# Changing a minibinder against a Halomonas diguanylate cyclase

The target is a diguanylate cyclase from an unclassified Halomonas.

Target sequence: MGEDLTLAISAYEISSLNMHLEHERKALAEANQRLEQLAHFDPLTQVWNRYRIEEAINAELVAAKRYAAAFALLLFDVDNFKQINDAHGHSVGDEVLVALARLVESSLRGCDHLGRWGGEEFIVLATHSEVGAAIGLAERLRSLVAELRIEGLDQTITVSIGVAVWQPGDSCKTLISRADNAMYRAKHGGRNRVEVVLEPATAL

Starting binder: SSSNKPTSLKFTNEESILTDDEFLKYYSKEMLEGYIKFYKEKVKEFKEKGDKELAEKSEIKLKKMEEEYEKRFLNGNQ

Predicted structure:
Amino acid sequence: MGEDLTLAISAYEISSLNMHLEHERKALAEANQRLEQLAHFDPLTQVWNRYRIEEAINAELVAAKRYAAAFALLLFDVDNFKQINDAHGHSVGDEVLVALARLVESSLRGCDHLGRWGGEEFIVLATHSEVGAAIGLAERLRSLVAELRIEGLDQTITVSIGVAVWQPGDSCKTLISRADNAMYRAKHGGRNRVEVVLEPATAL
Amino acid sequence: SSSNKPTSLKFTNEESILTDDEFLKYYSKEMLEGYIKFYKEKVKEFKEKGDKELAEKSEIKLKKMEEEYEKRFLNGNQ
């Protein structure tokens, strides 16, 4: 039994350990990917979930103050979504939400982000956007959604959009509250419209 | 109601898209004051740090905000 056999056994053992290590690395990578999906994405639409978009908004607030960079939120709601579900069933309602999410995602820049805020509510974080650009984006999205066609649904789908542009002194809460107020006005002003509320940032 | 009432703008078609500068006339006095204070502080900070590009961008925004403020709120007797 010579040195050649000892070296061959050691080489085999090293190769076997490397194969086991690679298997464990793959399993860990897959588990991490599943955890990221659960933590960050809405299971129906696959856009960011509420937690992930809020996290991004908070990061953008810090960047805006530090670099004097403007950004905007677009908060929107599917008009008459309950009626769509009541008339066509929740499966069709889900198809509306998925189709809407895909349309909006395809219309955003790489620096912009879409999240599901609630059941039929969505929010866009539009980075590097002042009021004119934010309203322009919102109106483009509104117009595109009004043209959306879904198989088996002969009803026009529209959204009501509230725009809020970051102001010095905004918190996440005040910025979202201003966007929500604008969306509420859009819904109760006739739906299928964009509104912006230009008021000072205030606490609470 | 008073001059502190929120301004709400709505848009209905393609001719309604305004530039960022064209929106300044809809900013309240308090909004403009907040932006002016912020950009004054940022211009000073960026100059001290040597961030020339950020300082220049902030100066441009500050000037536009100050011009609108002066036009609407400081020259009301003219």

All structures here, and all judgments of whether a change helps or harms binding, are computed rather than measured.

## Variant 1

What happens to affinity when the binder takes aspartate in place of Tyr26, valine in place of Tyr35 and arginine in place of Phe46? Predicted affinity falls sharply, with no reliable placement on the target. In the starting design, Tyr35 hydrogen-bonds to the target's Trp166 backbone and rests against Gln167 and Pro168, while Phe46 covers the target's Tyr67 and Ala68. Losing these rings probably matters more than losing Tyr26, which only grazes the target.

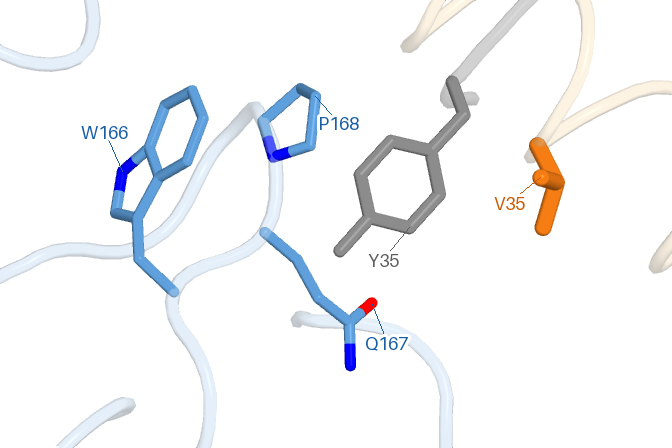
Valine in place of Tyr35, overlaid on the earlier pose near target Trp166, Gln167 and Pro168, with the old side chain gray, the new orange and the target blue. Throughout, dashed lines are the polar contacts of just the one model drawn; only those that persist from model to model count as bonds in the text.

## Variant 2

Do alanine in place of Leu9, isoleucine in place of Asp20 and valine in place of Phe23 strengthen or weaken binding? They are predicted to weaken it. Position 9 loses its backbone pairing with the target's Val196, and position 20 its hydrogen bond to the target's Gly132 backbone. The shorter Val23 keeps the target's Val131 but misses Ile135. Any of these losses could contribute.

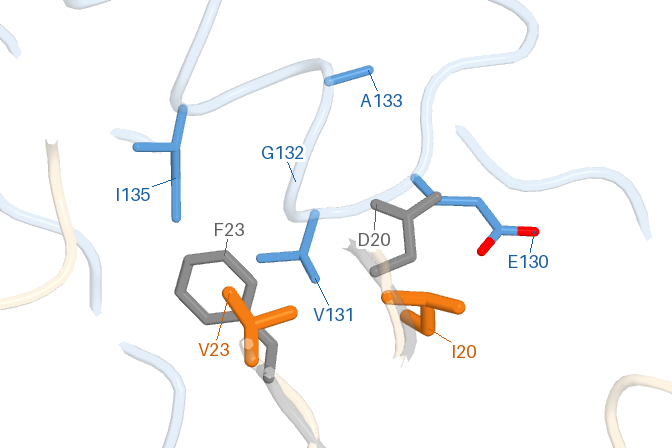
Valine in place of Phe23 and isoleucine in place of Asp20, near target Glu130, Val131, Gly132 and Ile135.

## Variant 3

With valine in place of Ile17, glutamate in place of Tyr35 and glycine in place of Lys61, does the binder hold on differently? Yes, its predicted hold is far weaker, and its position becomes uncertain. Glycine cannot make Lys61's salt bridge to the target's Glu130, and glutamate lacks the ring that lay against the target's Pro168. Both are likelier causes than trimming Ile17, which hardly meets the target.

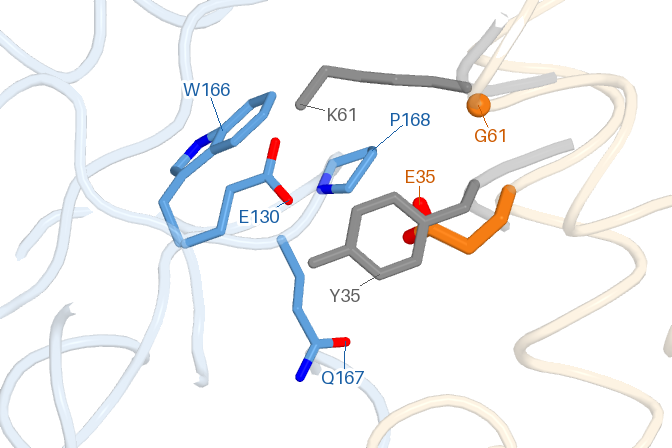
Glutamate in place of Tyr35 and glycine in place of Lys61, overlaid on the earlier pose near target Glu130, Trp166 and Pro168.

## Variant 4

With glutamate in place of Tyr26 and methionine in place of Tyr39, does the binder bind more tightly than the running best? No, predicted binding is much weaker, without a dependable pose. These tyrosines only brush the target's Leu198 and Ala68, respectively, so their contacts explain little. They may support the binder's own fold.

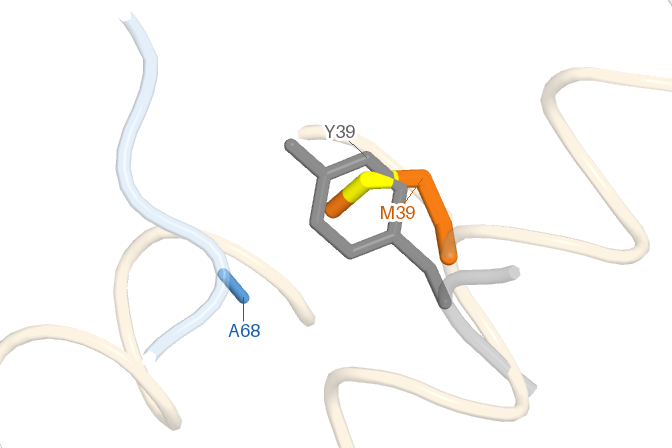
Methionine in place of Tyr39, overlaid on the earlier pose near target Ala68.

## Variant 5

Could histidine in place of Thr7 and tyrosine in place of Met31 cost the binder some grip? Yes, the modelled grip loosens greatly. His7 keeps the backbone bond to the target's Leu198. Tyr31 retains methionine's packing from Gln167 to the target's Leu198, Glu199 and Pro200, and adds hydrogen bonds to Gln167, Arg178 and the Glu199 backbone. The added contacts leave the decline unexplained.

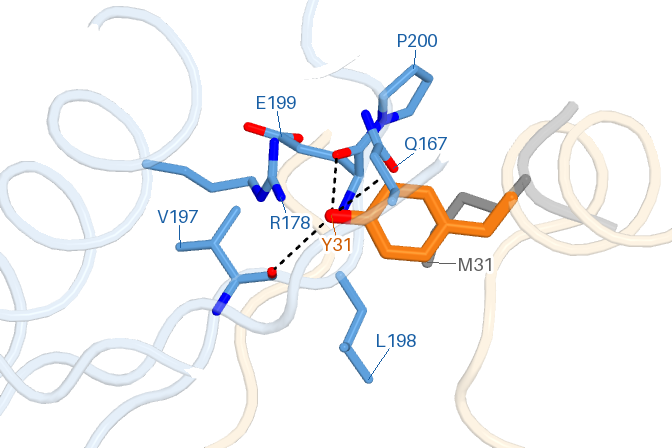
Tyrosine in place of Met31, near target Gln167, Arg178 and Leu198 to Pro200.

## Variant 6

What happens to affinity with valine in place of Thr7 and threonine in place of Lys10? Predicted affinity rises, and this becomes the running best. Lys10 held a positive charge near the target's Arg193; Thr10 removes that likely repulsion and hydrogen-bonds to the target's Glu195. Val7 preserves the backbone pairing with the target's Leu198. Both new side chains branch near the backbone, which suits a strand, so either may help.

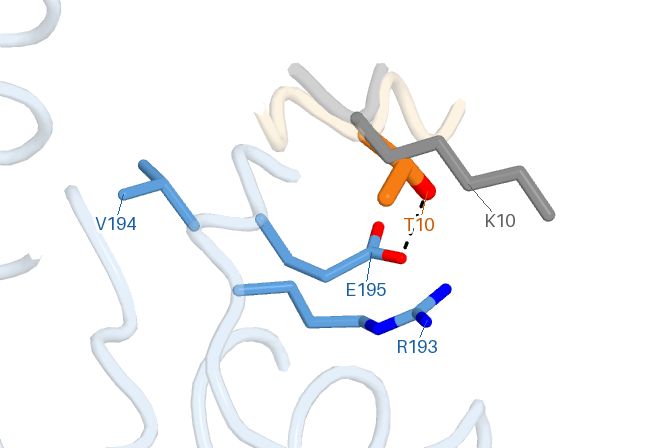
Threonine in place of Lys10, near target Arg193, Val194 and Glu195.

## Variant 7

Do proline in place of Thr10 and glutamate in place of Met31 strengthen or weaken binding? They are predicted to weaken it greatly. Position 10 leaves the target's Arg193 and Glu195, and the binder's Val7 and Leu9 lose their backbone pairing. Proline has no backbone NH and plausibly disrupts the strand. Glu31 gains hydrogen bonds but gives up packing against the target's Pro200.

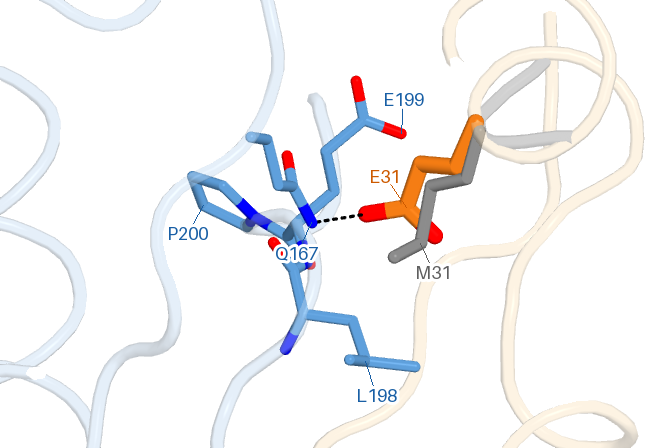
Glutamate in place of Met31, near target Gln167 and Leu198 to Pro200.

## Variant 8

With asparagine in place of Met31, glutamine in place of Phe38 and valine in place of Phe46, does the binder hold on differently? Yes, the computed hold drops steeply, and no credible pose emerges. All three lie in the binder's second helix, where Phe38 sat among the target's Lys65, Ala68, Trp166 and Pro168. Smaller or polar replacements probably strip away too much hydrophobic surface.

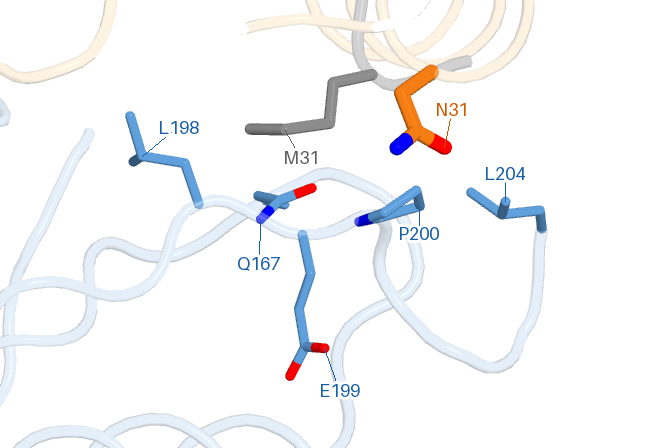
Asparagine in place of Met31, overlaid on the earlier pose near target Gln167 and Leu198 to Pro200.

## Variant 9

With arginine in place of Glu30 and isoleucine in place of Leu54, is binding tighter than for the running best? No, it is predicted to be far weaker. Position 30 still lies against the target's Pro200, and position 54 still skims the target's Tyr67. Despite the charge reversal, the contacts offer no explanation.

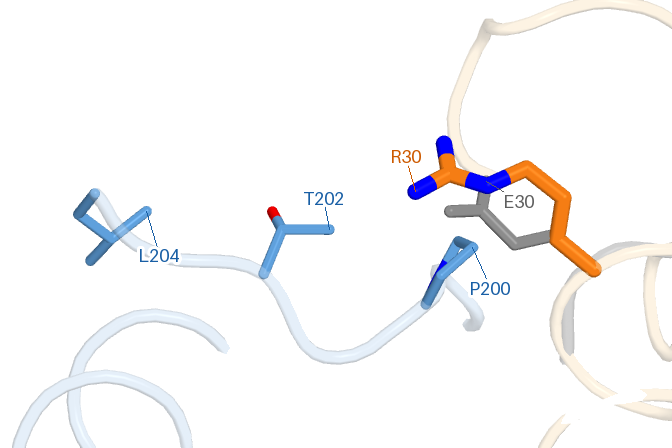
Arginine in place of Glu30, near target Pro200, Thr202 and Leu204.

## Variant 10

Could proline in place of Glu14, methionine in place of Phe23 and isoleucine in place of Leu74 cost the binder some grip? No, the predicted grip tightens, giving a new running best. Met23 keeps the target's Val131 and Ile135 and trades Gly132 for Leu198, suggesting that a flexible chain suits this hydrophobic patch. Pro14 removes a negative charge near the target's Glu139, which may also help. Position 74 has no lasting target contact before or after.

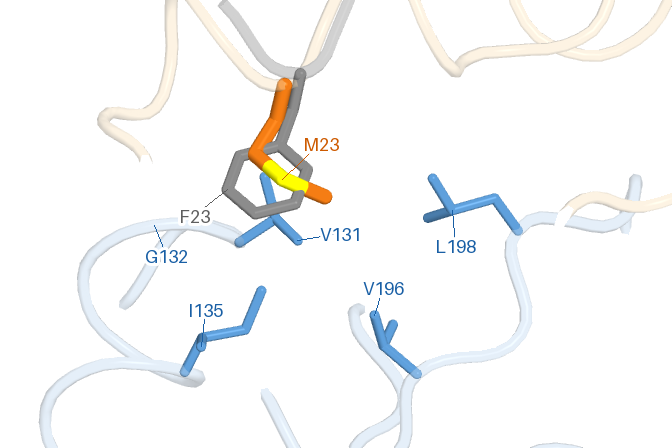
Methionine in place of Phe23, near target Val131, Ile135 and Leu198.

## Variant 11

What happens to affinity with serine in place of Asn13, tyrosine in place of Phe38 and histidine in place of Phe46? Predicted affinity falls a long way. Ser13 keeps the backbone bond to the target's Glu139. Tyr38 hydrogen-bonds to the target's Ala64 and Ala68 backbones but stops packing on Lys65, while His46 retains only a glancing touch on the target's Tyr67 and Ala68. This patch may prefer nonpolar rings.

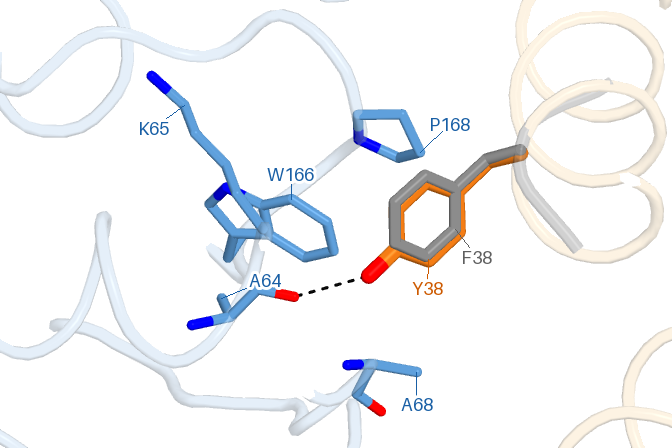
Tyrosine in place of Phe38, near target Ala64, Lys65, Ala68 and Trp166.

## Variant 12

Do lysine in place of Leu9, tyrosine in place of Ile17 and arginine in place of Tyr35 strengthen or weaken binding? They are predicted to weaken it severely. Lys9 keeps its backbone bond to the target's Val196 but loses the packing. Ile17 had settled against the target's Ile135, Gly136 and Glu139, whereas Tyr17 finds no stable partner. Arg35 gains a salt bridge to the target's Glu130 and loses Gln167, apparently too little compensation.

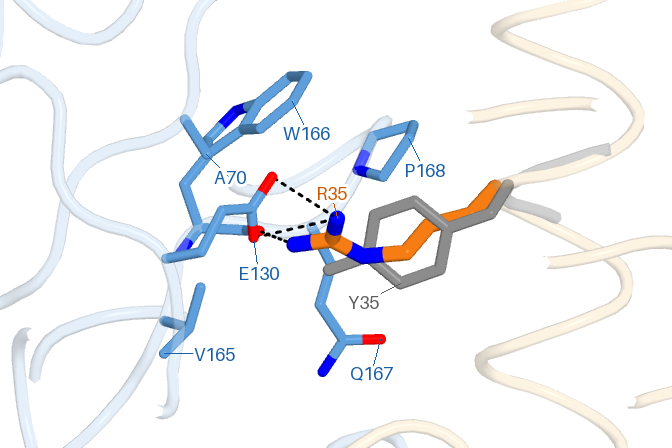
Arginine in place of Tyr35, near target Glu130 and Trp166 to Pro168.

## Variant 13

With leucine in place of Pro14 and methionine in place of Tyr39, does the binder hold on differently? Yes, its modelled hold is much poorer. Leu14 and Met39 sit closer to the target's Glu139 and Ala68, respectively, but the binder's Leu9, Phe11 and Met23 each lose packing. The changes may unsettle the wider interface. Met39 also appeared in variant 4, though never alone.

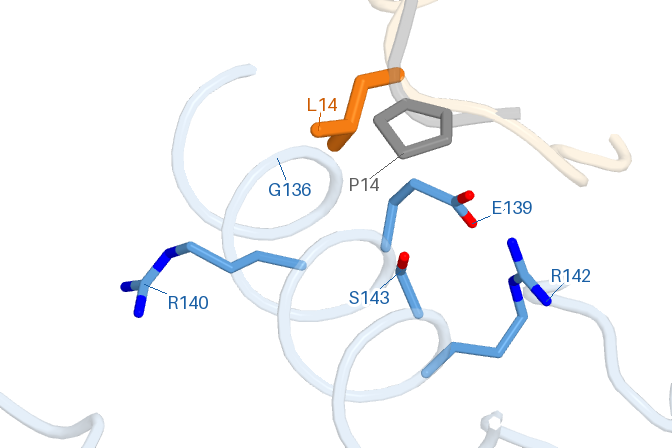
Leucine in place of Pro14, near target Glu139, Arg142 and Ser143.

## Variant 14

With valine in place of Thr19 and histidine in place of Lys42, is binding tighter than for the running best? No, predicted binding is far weaker, and the pose is unresolved. Lys42 hydrogen-bonded to the backbone of the target's Lys65 and Arg66 at a helix end, where positive charge is generally welcome. Shorter, mostly neutral histidine probably cannot substitute. Thr19 only grazed the target's Gly132, but could matter to the binder's fold.

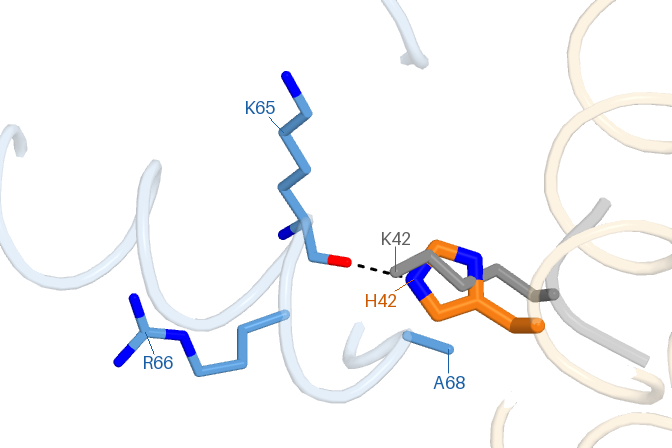
Histidine in place of Lys42, near target Lys65, Arg66 and Ala68.

## Variant 15

Could tyrosine in place of Met23 and tyrosine in place of Phe38 cost the binder some grip? Yes, the predicted grip loosens considerably. Tyr23 touches the target's Gly132 and loses Leu198, much like the original phenylalanine. Tyr38 again gains a bond to the target's Ala64 backbone and loses Lys65. Either hydroxyl may be unwelcome in a largely nonpolar site.

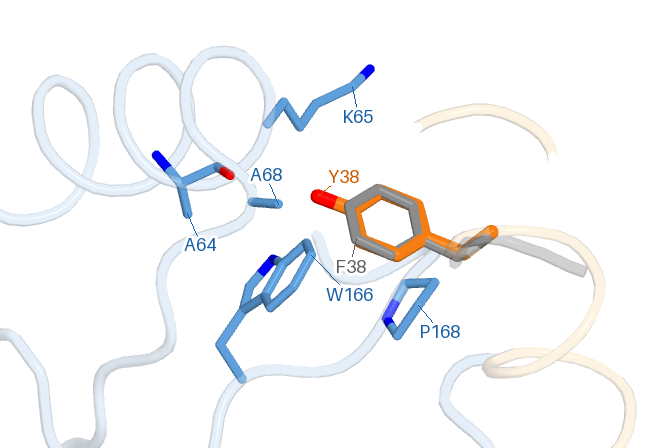
Tyrosine in place of Phe38, near target Ala64, Lys65, Trp166 and Pro168.

## Variant 16

What happens to affinity with lysine in place of Phe11, aspartate in place of Glu30 and glutamate in place of Lys61? Predicted affinity plunges, leaving no trustworthy pose. Phe11 packed against the target's Ile135, Glu139 and Val194, a role lysine is poorly suited to. Glu61 would face the target's Glu130 with a like charge where there was a salt bridge. Shortening position 30, beside the target's Pro200, seems the milder change.

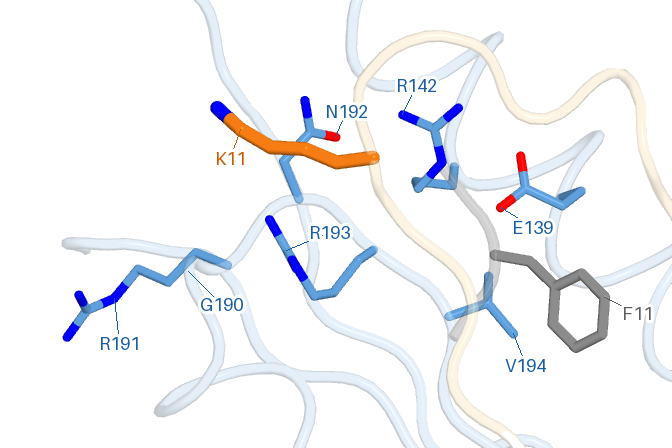
Lysine in place of Phe11, overlaid on the earlier pose near target Glu139, Arg142 and Val194.

## Variant 17

Do valine in place of Ile17, proline in place of Ser28 and asparagine in place of Glu30 strengthen or weaken binding? They are predicted to strengthen it, and all three carry forward. Pro28 packs against the target's Leu198, where serine only skimmed Pro200, and may stiffen its loop. Val17 and Asn30 keep their predecessors' contacts. The binder's Asp20 gains a bond to the target's Ala133 backbone, and its Tyr39 and Lys42 pack against Ala68. Val17's presence here suggests that variant 3 suffered from its other changes.

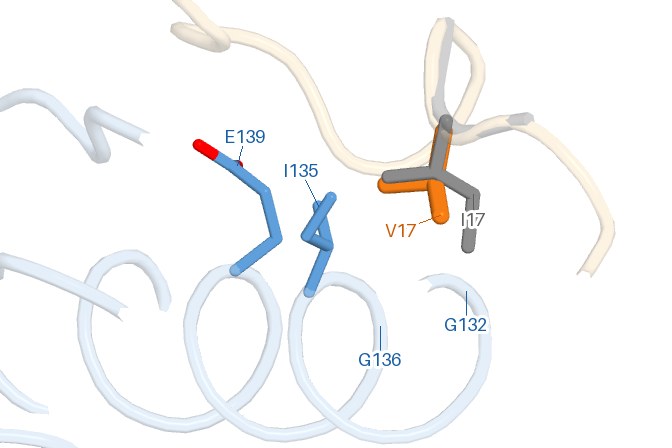
Valine in place of Ile17, near target Ile135, Gly136 and Glu139.

## Variant 18

With phenylalanine in place of Val7, arginine in place of Met31 and tryptophan in place of Lys42, does the binder hold on differently? Yes, its predicted hold weakens drastically, with no convincing placement. Val7 and Met31 both packed against the target's Leu198, where extra bulk or charge may fit badly. Tryptophan also removes the amino group that probably bonded to the target's Lys65 and Arg66 backbone.

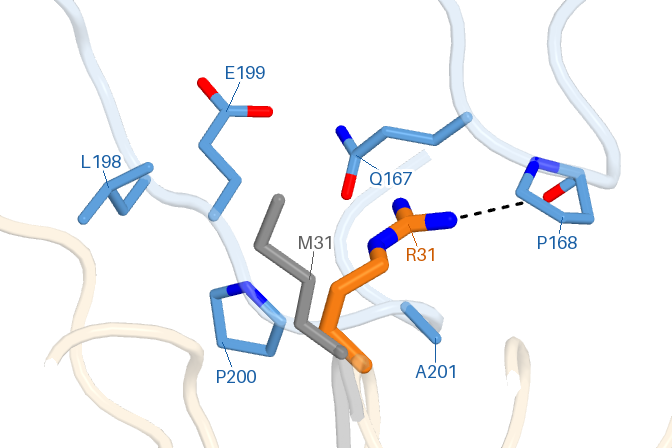
Arginine in place of Met31, near target Gln167 and Leu198 to Pro200.

## What the target wants

Variant 17 is the best overall, combining its changes with those of variants 6 and 10. Its interface is confidently modelled, and its predicted binding is far better than the starting design's.

Final binder: SSSNKPVSLTFTNPESVLTDDEMLKYYPKNMLEGYIKFYKEKVKEFKEKGDKELAEKSEIKLKKMEEEYEKRFINGNQ

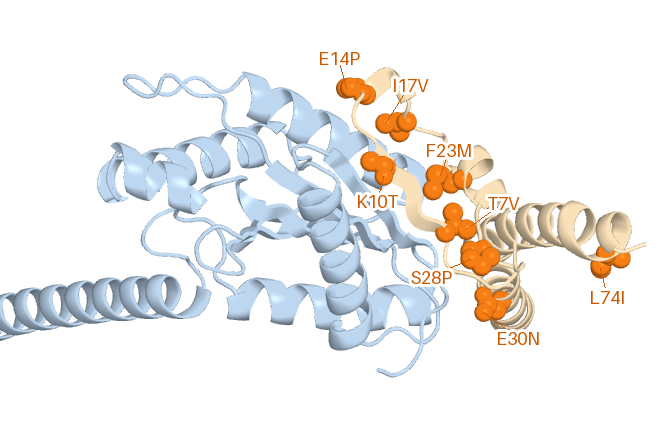
The final complex, with the target pale blue, the binder pale orange and side chains that differ from the start as orange spheres.

Changes always came in groups, so individual preferences are inferences. The predictions favor a binder strand that pairs through Val7, Leu9 and Phe11 with the target's Leu198, Val196 and Val194, with neutral Thr10 beside the target's Arg193 and Glu195. They favor hydrophobic cover for the target's Val131, Ile135 and Leu198, supplied by the binder's Phe11, compact Val17, flexible Met23, Tyr27 and Pro28.

Along the binder's second helix, they favor Met31 and the rings of Tyr35, Phe38 and Phe46, with Lys42 reaching the target's backbone. The binder's Asp20 supplies further backbone hydrogen bonds, and its Lys61 pairs with the target's Glu130.

The predictions weigh against proline within the strand, like charges facing each other, and trading hydrophobic packing for polar or charged groups, even when new hydrogen bonds appear. They also suggest keeping the binder's Tyr26 and Tyr39, which may matter more than their modest contacts imply.